# Substitutions in a minibinder designed against flagellar protein FliT

Target, FliT from Pseudomonadota: MGAPQVIANYESLSALTGQMLEAAKDGEWDQLISIEQQCSELVAAMKLLDAETMLDEAANQLKKQLISKILSEDAEIRKRVQTWMSQLELSMQSNRQEQRLLHAYGA

Starting binder, 84 residues: DEKEFEELLKQAEKLKKEAIELLKEIKENGPDDEKAKLKRRIAKAIIAHVKIVLEIFGLDGDLEELEEALEEIEEEEEEEKKKK

The two are predicted to dock like this:
């Protein structure tokens, strides 16, 4: 696999990471998990090929841009997960408070 | 060039620590909420993704913390199975 294919693989990883972020925005958690498995499979294939391919300066610069984008997207995914977990906790606290009131008055 | 790489390393280290903090938050929310299994699966996917990204881009300093976090999630999943 030559240098254009190596760069295409990094672009695919970036696109898949973007799809993970879209799943997180939509609350589609099973989809997010499935896309990560695709990322893992892609990276396994890239490890077999990347050590044999030399990249010129322009390709290395694009690779750096792609990793910076991917790291930024991973940070945003984590923020979306934390927001979702916080919303769940607030909802669960409200339910527990309602059940305490029902126990006190209606038993 | 070398300055850009140092910035990527700092970004990667921050992301690694934040992923581990996410797992810590899941533990502190209690062992048995209705979504605990899903939260652990999501955390596992995020930690795995961070790990493979750091590996393929050569930003793979010490990954031991991520590997330990994944091991802890797997131990908690086994404890849940024993309760059934």
């Amino acid at each position: 696999m030559g240098a254009p294919q190596v760069i295409a693989n990094y672009e695919s990883l970036s696109a898949l990471t973007g799809q993970m972020l879209e799943a997180a925005k939509d609350g589609e958690w099973d989809q997010l998990i499935s896309i990560e498995q695709q990322c893992s499979e892609l990276v396994a294939a890239m490890k077999l090929l990347d050590a044999e391919t030399m990249l010129d300066e322009a390709a290395n610069q694009l690779k750096k841009q792609l990793i910076s984008k991917i790291l930024s997207e991973d940070a945003e995914i984590r923020k979306r997960v934390q927001t979702w977990m916080s919303q769940l906790e607030l909802s669960m606290q409200s339910n527990r408070q309602e059940q305490r009131l029902l126990h006190a008055y209606g038993a | 060039d070398e300055k850009e790489f140092e910035e990527l390393l700092k970004q990667a280290e921050k992301l690694k620590k934040e992923a581990i903090e996410l797992l810590k938050e899941i533990k502190e929310n209690g062992p048995d909420d209705e979504k605990a299994k899903l939260k652990r699966r999501i955390a596992k996917a995020i930690i795995a993704h961070v790990k493979i990204v750091l590996e393929i881009f050569g930003l793979d300093g010490d990954l031991e913390e991520l590997e330990e976090a994944l091991e802890e999630i797997e131990e908690e999943e086994e404890e849940e199975k024993k309760k059934k």

The site lay on the helices of FliT. Binder helix 1 ran along the target from Ile67 to Met85, while helix 2 covered a largely hydrophobic surface including target Trp29, Ile33, Val43, Val81 and Trp84. All structures and effects on binding were computed, not measured. Each variant was made from, and compared with, the best design so far, termed the working design.

## Ile26Trp/Ala48His/His49Val/Glu55Gln

Binder Ile26 touched target Met85, Ala48 grazed Glu36, His49 hydrogen-bonded to Thr17 and Asp74, and Glu55 paired with Lys47. Bearing these substitutions, the binder was predicted to bind far less strongly. No reliable complex emerged. Valine cannot make the histidine's hydrogen bonds, which may have contributed.

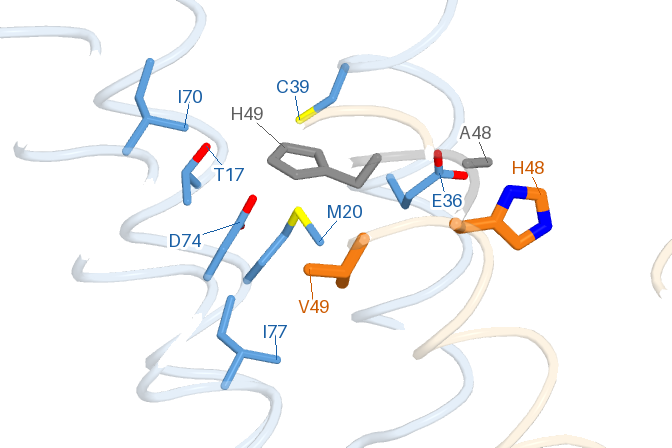
His49Val and Ala48His near target Thr17, Glu36 and Asp74, with old side chains gray, new ones orange and target residues blue. In every panel, a dashed line is a polar contact in that particular model; the text goes by what most predictions agree on, which may be fewer bonds.

## Gln11His/Val53Ile

Binder Gln11 rested on target Leu71, and Val53 on Ile70. Introducing this pair produced a decline in predicted binding. His11 kept its partner, but Ile53 met Leu71 and Asp74 instead, and helix 1 lost contacts farther along. The larger isoleucine may have displaced that helix.

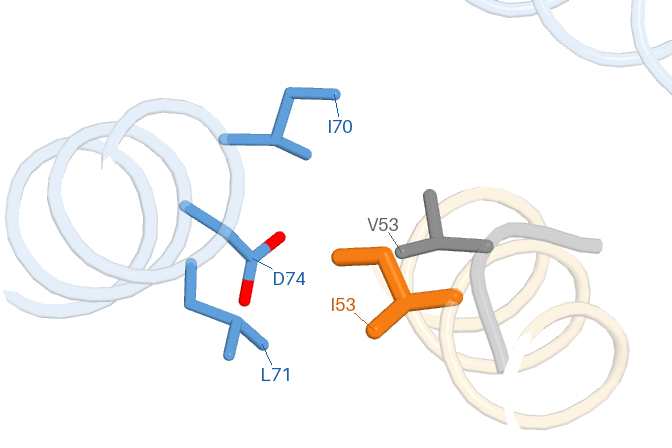
Val53Ile with target Ile70, Leu71 and Asp74.

## Leu22Met/Asp33Leu/Ile46Val/Ala48Val

Binder Leu22 contacted target Val81 and Met85, Asp33 touched Met92, Ile46 lay against Ile77 and Val81, and Ala48 grazed Glu36. With these substitutions in place, modelled binding was about the same. Met22 additionally reached target Arg78 and Val48 settled on Glu36, while Leu33 and Val46 drew away. Gains and losses possibly cancelled.

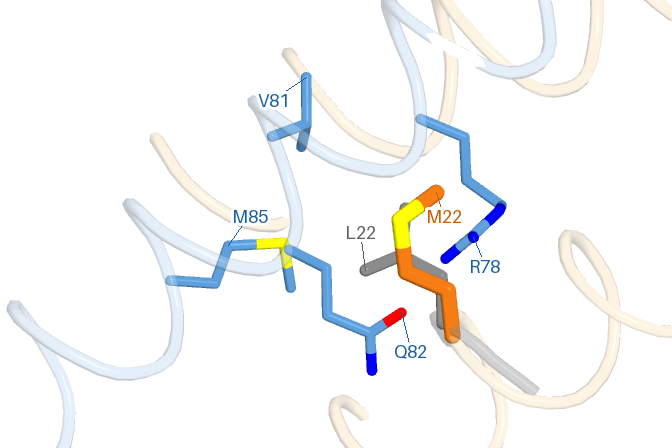
Leu22Met with target Arg78, Val81 and Met85.

## Leu8Ser/Leu15His/Ile56Asp/Leu59Met

Binder Leu8 lay on target Ile67 and Ser68, Leu15 on Asp74 and Ala75, and Ile56 on Val43, Met46 and Lys47; Leu59 skimmed Ile67 and Leu71. In the prediction, this variant was a large step backward. Its placement was uncertain, plausibly because polar groups replaced hydrophobic packing on both helices.

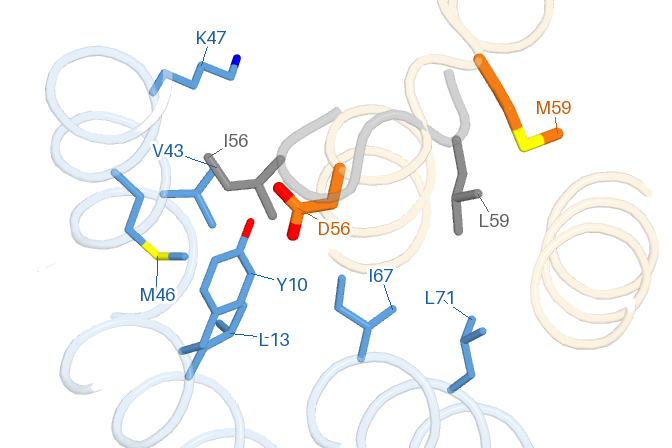
Ile56Asp and Leu59Met near target Val43, Met46, Ile67 and Leu71.

## Glu18Gln/Ile56Pro

Binder Glu18 formed a salt bridge with target Arg78, and Ile56 covered Val43, Met46 and Lys47. For this variant, predicted affinity fell. Gln18 still hydrogen-bonded to Arg78, but Pro56 made no lasting contact, and neighboring Phe57 left target Tyr10 and Lys63. Proline, lacking a backbone NH, may have distorted the end of helix 2.

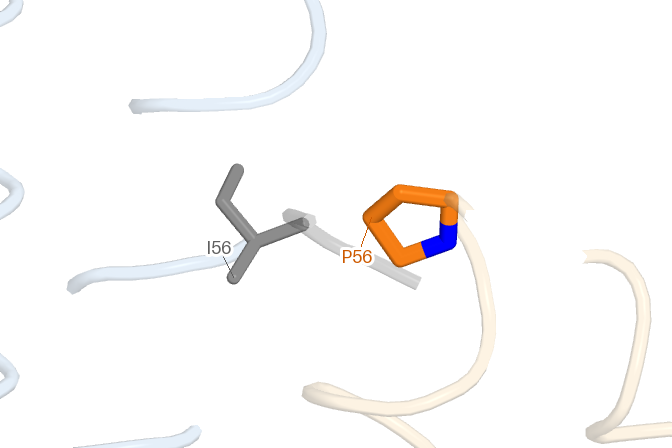
Ile56Pro, with the old binder laid onto the new pose and no target residue close enough to draw.

## Asp1Ser/Phe57Met

Binder Asp1 brushed target Lys64, and Phe57 contacted Tyr10, Lys63, Ile67 and Ile70. Given these substitutions, the variant was expected to surpass the working design, and both were carried forward. Ser1 remained peripheral, Met57 lay on target Ile67 and Leu71, binder Val53 shifted to Leu71, and Leu8 gained Lys64. Flexible methionine may have let the helices settle better, though its effect was not isolated.

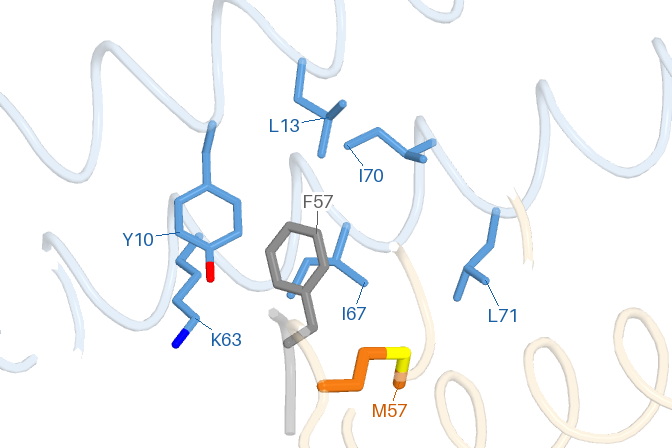
Phe57Met with target Tyr10, Ile67, Ile70 and Leu71.

## Leu8Ser/Ala45Leu

Binder Leu8 now spanned target Lys64, Ile67, Ser68 and Leu71, while Ala45 sat against Ile33 and Glu36. With this pair, the binder was predicted to bind much less strongly. No dependable pose was found. Serine could have left a gap, leucine could have crowded a tight spot, or both.

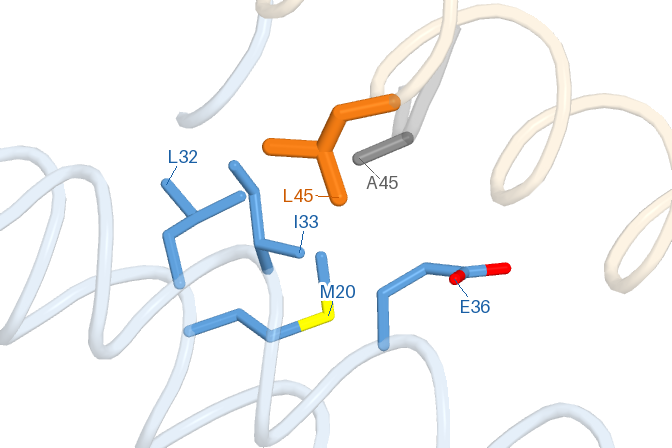
Ala45Leu near target Leu32, Ile33 and Glu36.

## Ala12Ile/Arg41Asn/Ala45Tyr/Ala48Leu

Binder Ala12 grazed target Leu71, Arg41 paired with Asp30, Ala45 touched Ile33 and Glu36, and Ala48 touched Glu36. These substitutions brought a steep decline in computed binding. The complex could not be modelled with confidence. Asparagine cannot form the salt bridge, and tyrosine probably needed more room than position 45 offered.

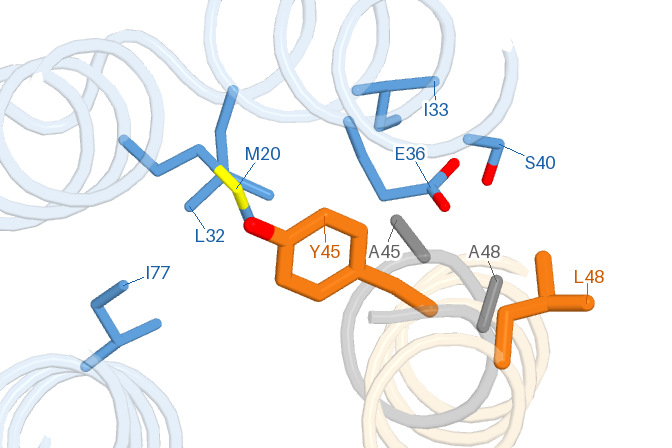
Ala45Tyr and Ala48Leu laid onto the earlier design's pose, near target Ile33, Glu36 and Ser40.

## Glu4Thr/Ala12Trp/Lys39Ile/Ala48Arg

Binder Glu4 hydrogen-bonded to target Gln61, Ala12 grazed Leu71, and Ala48 touched Glu36; Lys39 lay along Trp84, Met85 and Leu88 and paired with Glu89. The modelled variant bound worse. Arg48 gained a salt bridge to target Glu36, but Thr4 disengaged and Ile39 lost Met85 and Glu89. Trp12 only brushed Arg78, and its bulk may explain why helix 1 loosened from Leu71.

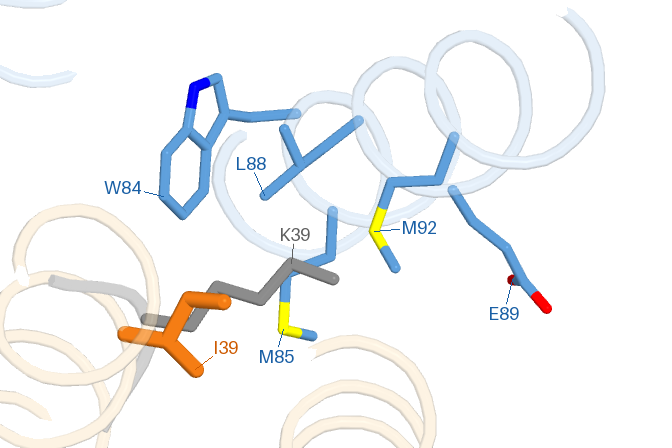
Lys39Ile with target Trp84, Met85, Leu88 and Glu89.

## Gln11Leu/Glu25Arg/Ile42Leu/Ile56Lys

Binder Gln11 touched target Leu71, Glu25 skimmed Gln82, Ile42 nestled among Trp29, Val81 and Trp84, and Ile56 met Tyr10 and Val43. The prediction made this variant a step backward. Leu11 kept its partner, Leu42 added target Leu32 and Ile33, and Arg25 and Lys56 paired with Glu89 and Asp50, respectively. Lys56 left Val43, however, and the new salt bridges perhaps could not offset disturbed hydrophobic packing.

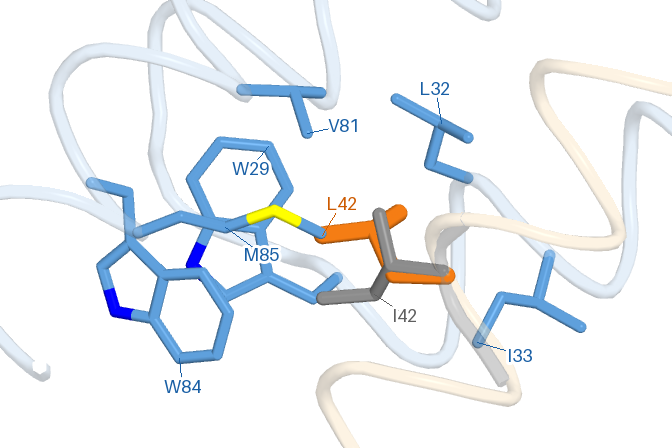
Ile42Leu with target Trp29, Leu32, Ile33, Val81 and Trp84.

## Glu18Leu/Asn29Val

Binder Glu18 now held target Arg78 through packing and a backbone hydrogen bond, and Asn29 brushed Glu89. Predicted affinity stayed about level, and the working design was retained. Leu18 preserved both interactions, while Val29 made no persistent contact. The charge at position 18 thus seemed dispensable in this background.

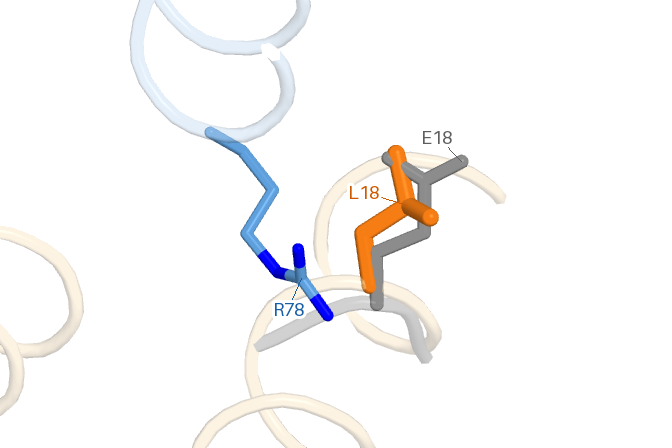
Glu18Leu with target Arg78.

## Leu38Tyr/Ala45Asn

Binder Leu38 lay against target Trp29 and Trp84, and Ala45 against Ile33 and Glu36. This variant was expected to fall far short of the working design. Tyr38 kept both tryptophans and hydrogen-bonded to target Asp30, but binder Arg41 lost its salt bridge there, and Asn45 lost Glu36. Tyrosine may have competed with the arginine, and position 45 may again have been overfilled.

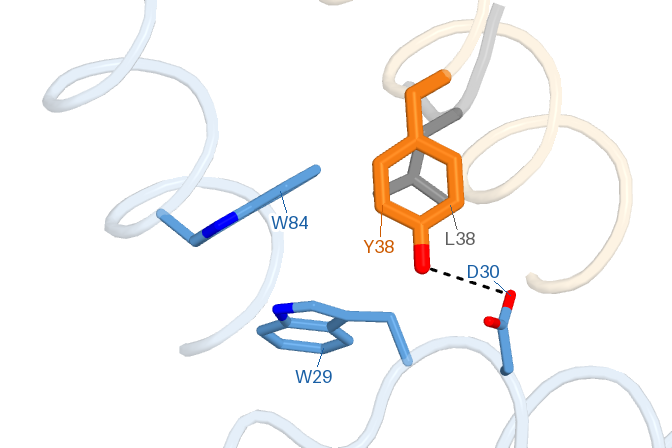
Leu38Tyr with target Trp29, Asp30 and Trp84.

## Leu15Ile/Ile42Leu

Binder Leu15 covered target Leu71, Asp74 and Ala75, and Ile42 contacted Trp29, Val81 and Trp84. Bearing these isomeric substitutions, the binder was predicted to bind less strongly. Leu42 added target Ile33 and Met85, but Ile15 moved to Arg78, and binder Leu8 and Gln11 lost contacts. Side-chain branching apparently mattered at one or both positions.

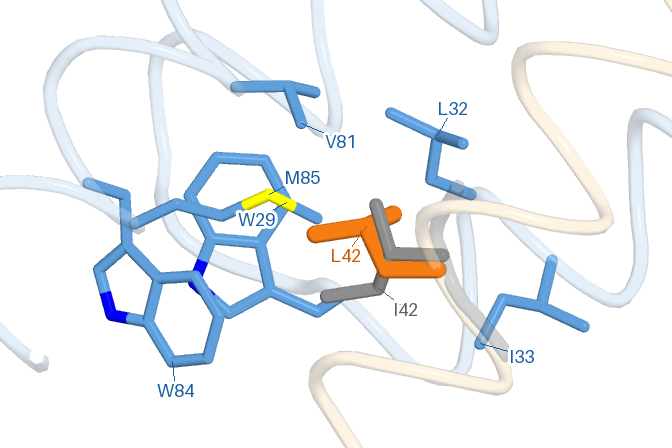
Ile42Leu with target Trp29, Ile33, Val81, Trp84 and Met85.

## Glu4Gln/Ala12Tyr/Leu22Met/Ile42Lys

Binder Glu4 hydrogen-bonded to target Gln61, Ala12 grazed Leu71, Leu22 touched Met85, and Ile42 sat beside Trp29, Val81 and Trp84. Introducing these substitutions caused a large drop in predicted binding. No trustworthy pose resulted. Burying lysine's charge among hydrophobic residues was a likely cost, and tyrosine may have crowded helix 1.

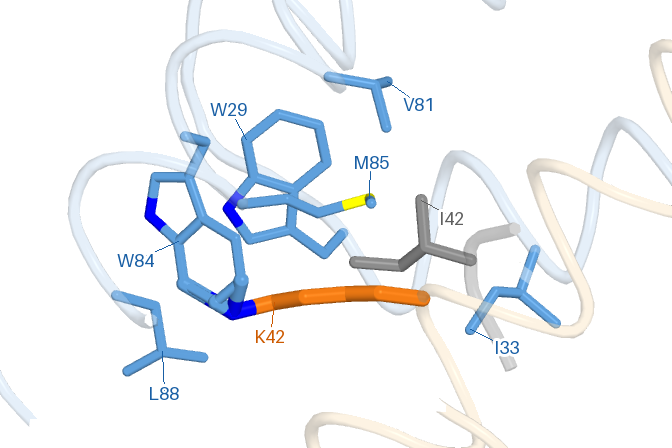
Ile42Lys near target Trp29, Val81 and Trp84.

## Lys39Leu/Ile52Asn/Glu55Ile/Ile56Val

Binder Lys39 contacted target Trp84, Met85, Leu88 and Glu89, and Ile52 covered Cys39, Ser40 and Val43. Binder Glu55 skimmed target Val43 and Lys47, and Ile56 met Tyr10 and Val43. The modelled variant bound better, and all four substitutions were carried forward.

Leu39 kept the hydrophobic partners without the salt bridge, Asn52 hydrogen-bonded to target Glu36 and Ser40, and Ile55 settled on Val43 and Lys47. Val56 added target Leu13, Met46 and a backbone hydrogen bond to Tyr10, while binder Asp60 paired with Lys47. Helix 2 probably matched the surface more closely, although no single substitution could be credited.

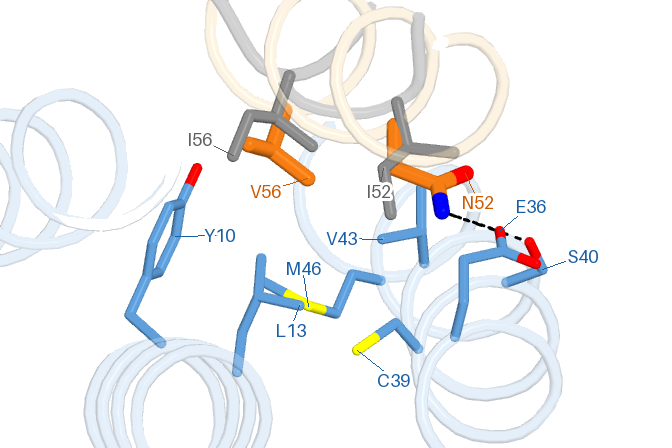
Ile56Val and Ile52Asn with target Tyr10, Leu13, Glu36, Ser40 and Val43.

## Val53Ile/Glu76Lys

Binder Val53 rested on target Leu71, and Glu76, in helix 3, had no regular partner. In the prediction, this variant was a major step backward. Lys76 stayed clear of the target. Ile53 added Ile70 and Asp74, but binder Leu15 lost Leu71 and Ala75, and Glu18 lost its packing on Arg78. As before, isoleucine may have wedged helix 1 away.

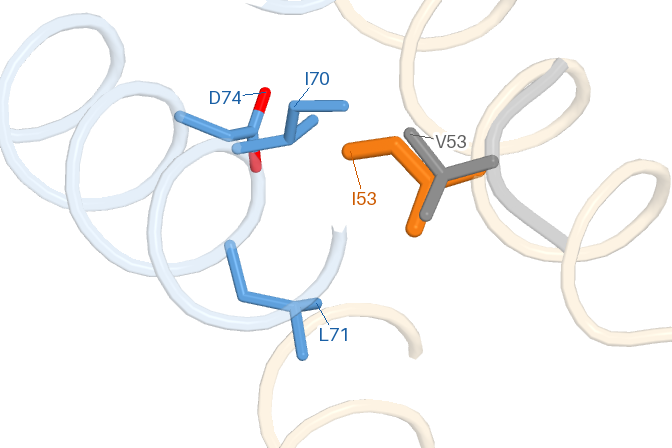
Val53Ile with target Ile70, Leu71 and Asp74.

## Final design

The best design carried Asp1Ser/Lys39Leu/Ile52Asn/Glu55Ile/Ile56Val/Phe57Met. It was predicted to bind far better than the start, with a confidently modelled interface.

Final sequence: SEKEFEELLKQAEKLKKEAIELLKEIKENGPDDEKAKLLRRIAKAIIAHVKNVLIVMGLDGDLEELEEALEEIEEEEEEEKKKK

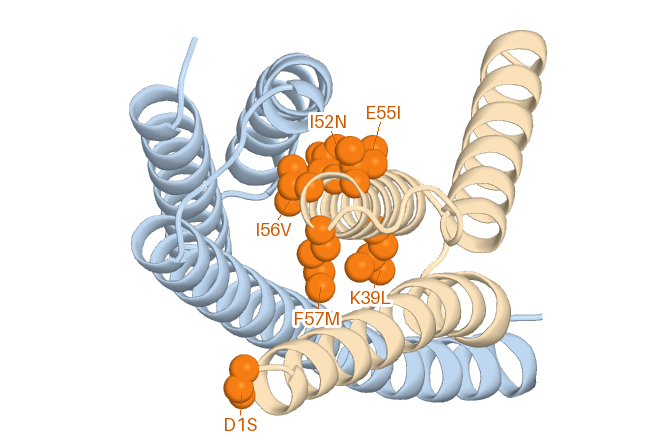
The final complex, with the target pale blue, the binder pale orange and side chains differing from the start as orange spheres.

## What the predictions favored

Because substitutions were always combined, preferences at individual positions remained inferences. The predictions favored binder leucines at 8 and 15 along target Ile67 to Ala75, and aliphatic residues at 38, 39 and 42 around target Trp29, Val81 and Trp84. At the end of helix 2, they favored Ile55 and Val56 on target Val43, and Met57 on Ile67. The favored polar residues had matching target partners: Arg41 with Asp30, His49 with Thr17 and Asp74, and Asn52 with Glu36 and Ser40.

The predictions disfavored anything larger than alanine at binder positions 12 and 45, isoleucine at 53, serine at 8, replacement of Ile42, and charge or proline at 56. Extra contacts or salt bridges did not improve predicted binding when the surrounding packing was lost.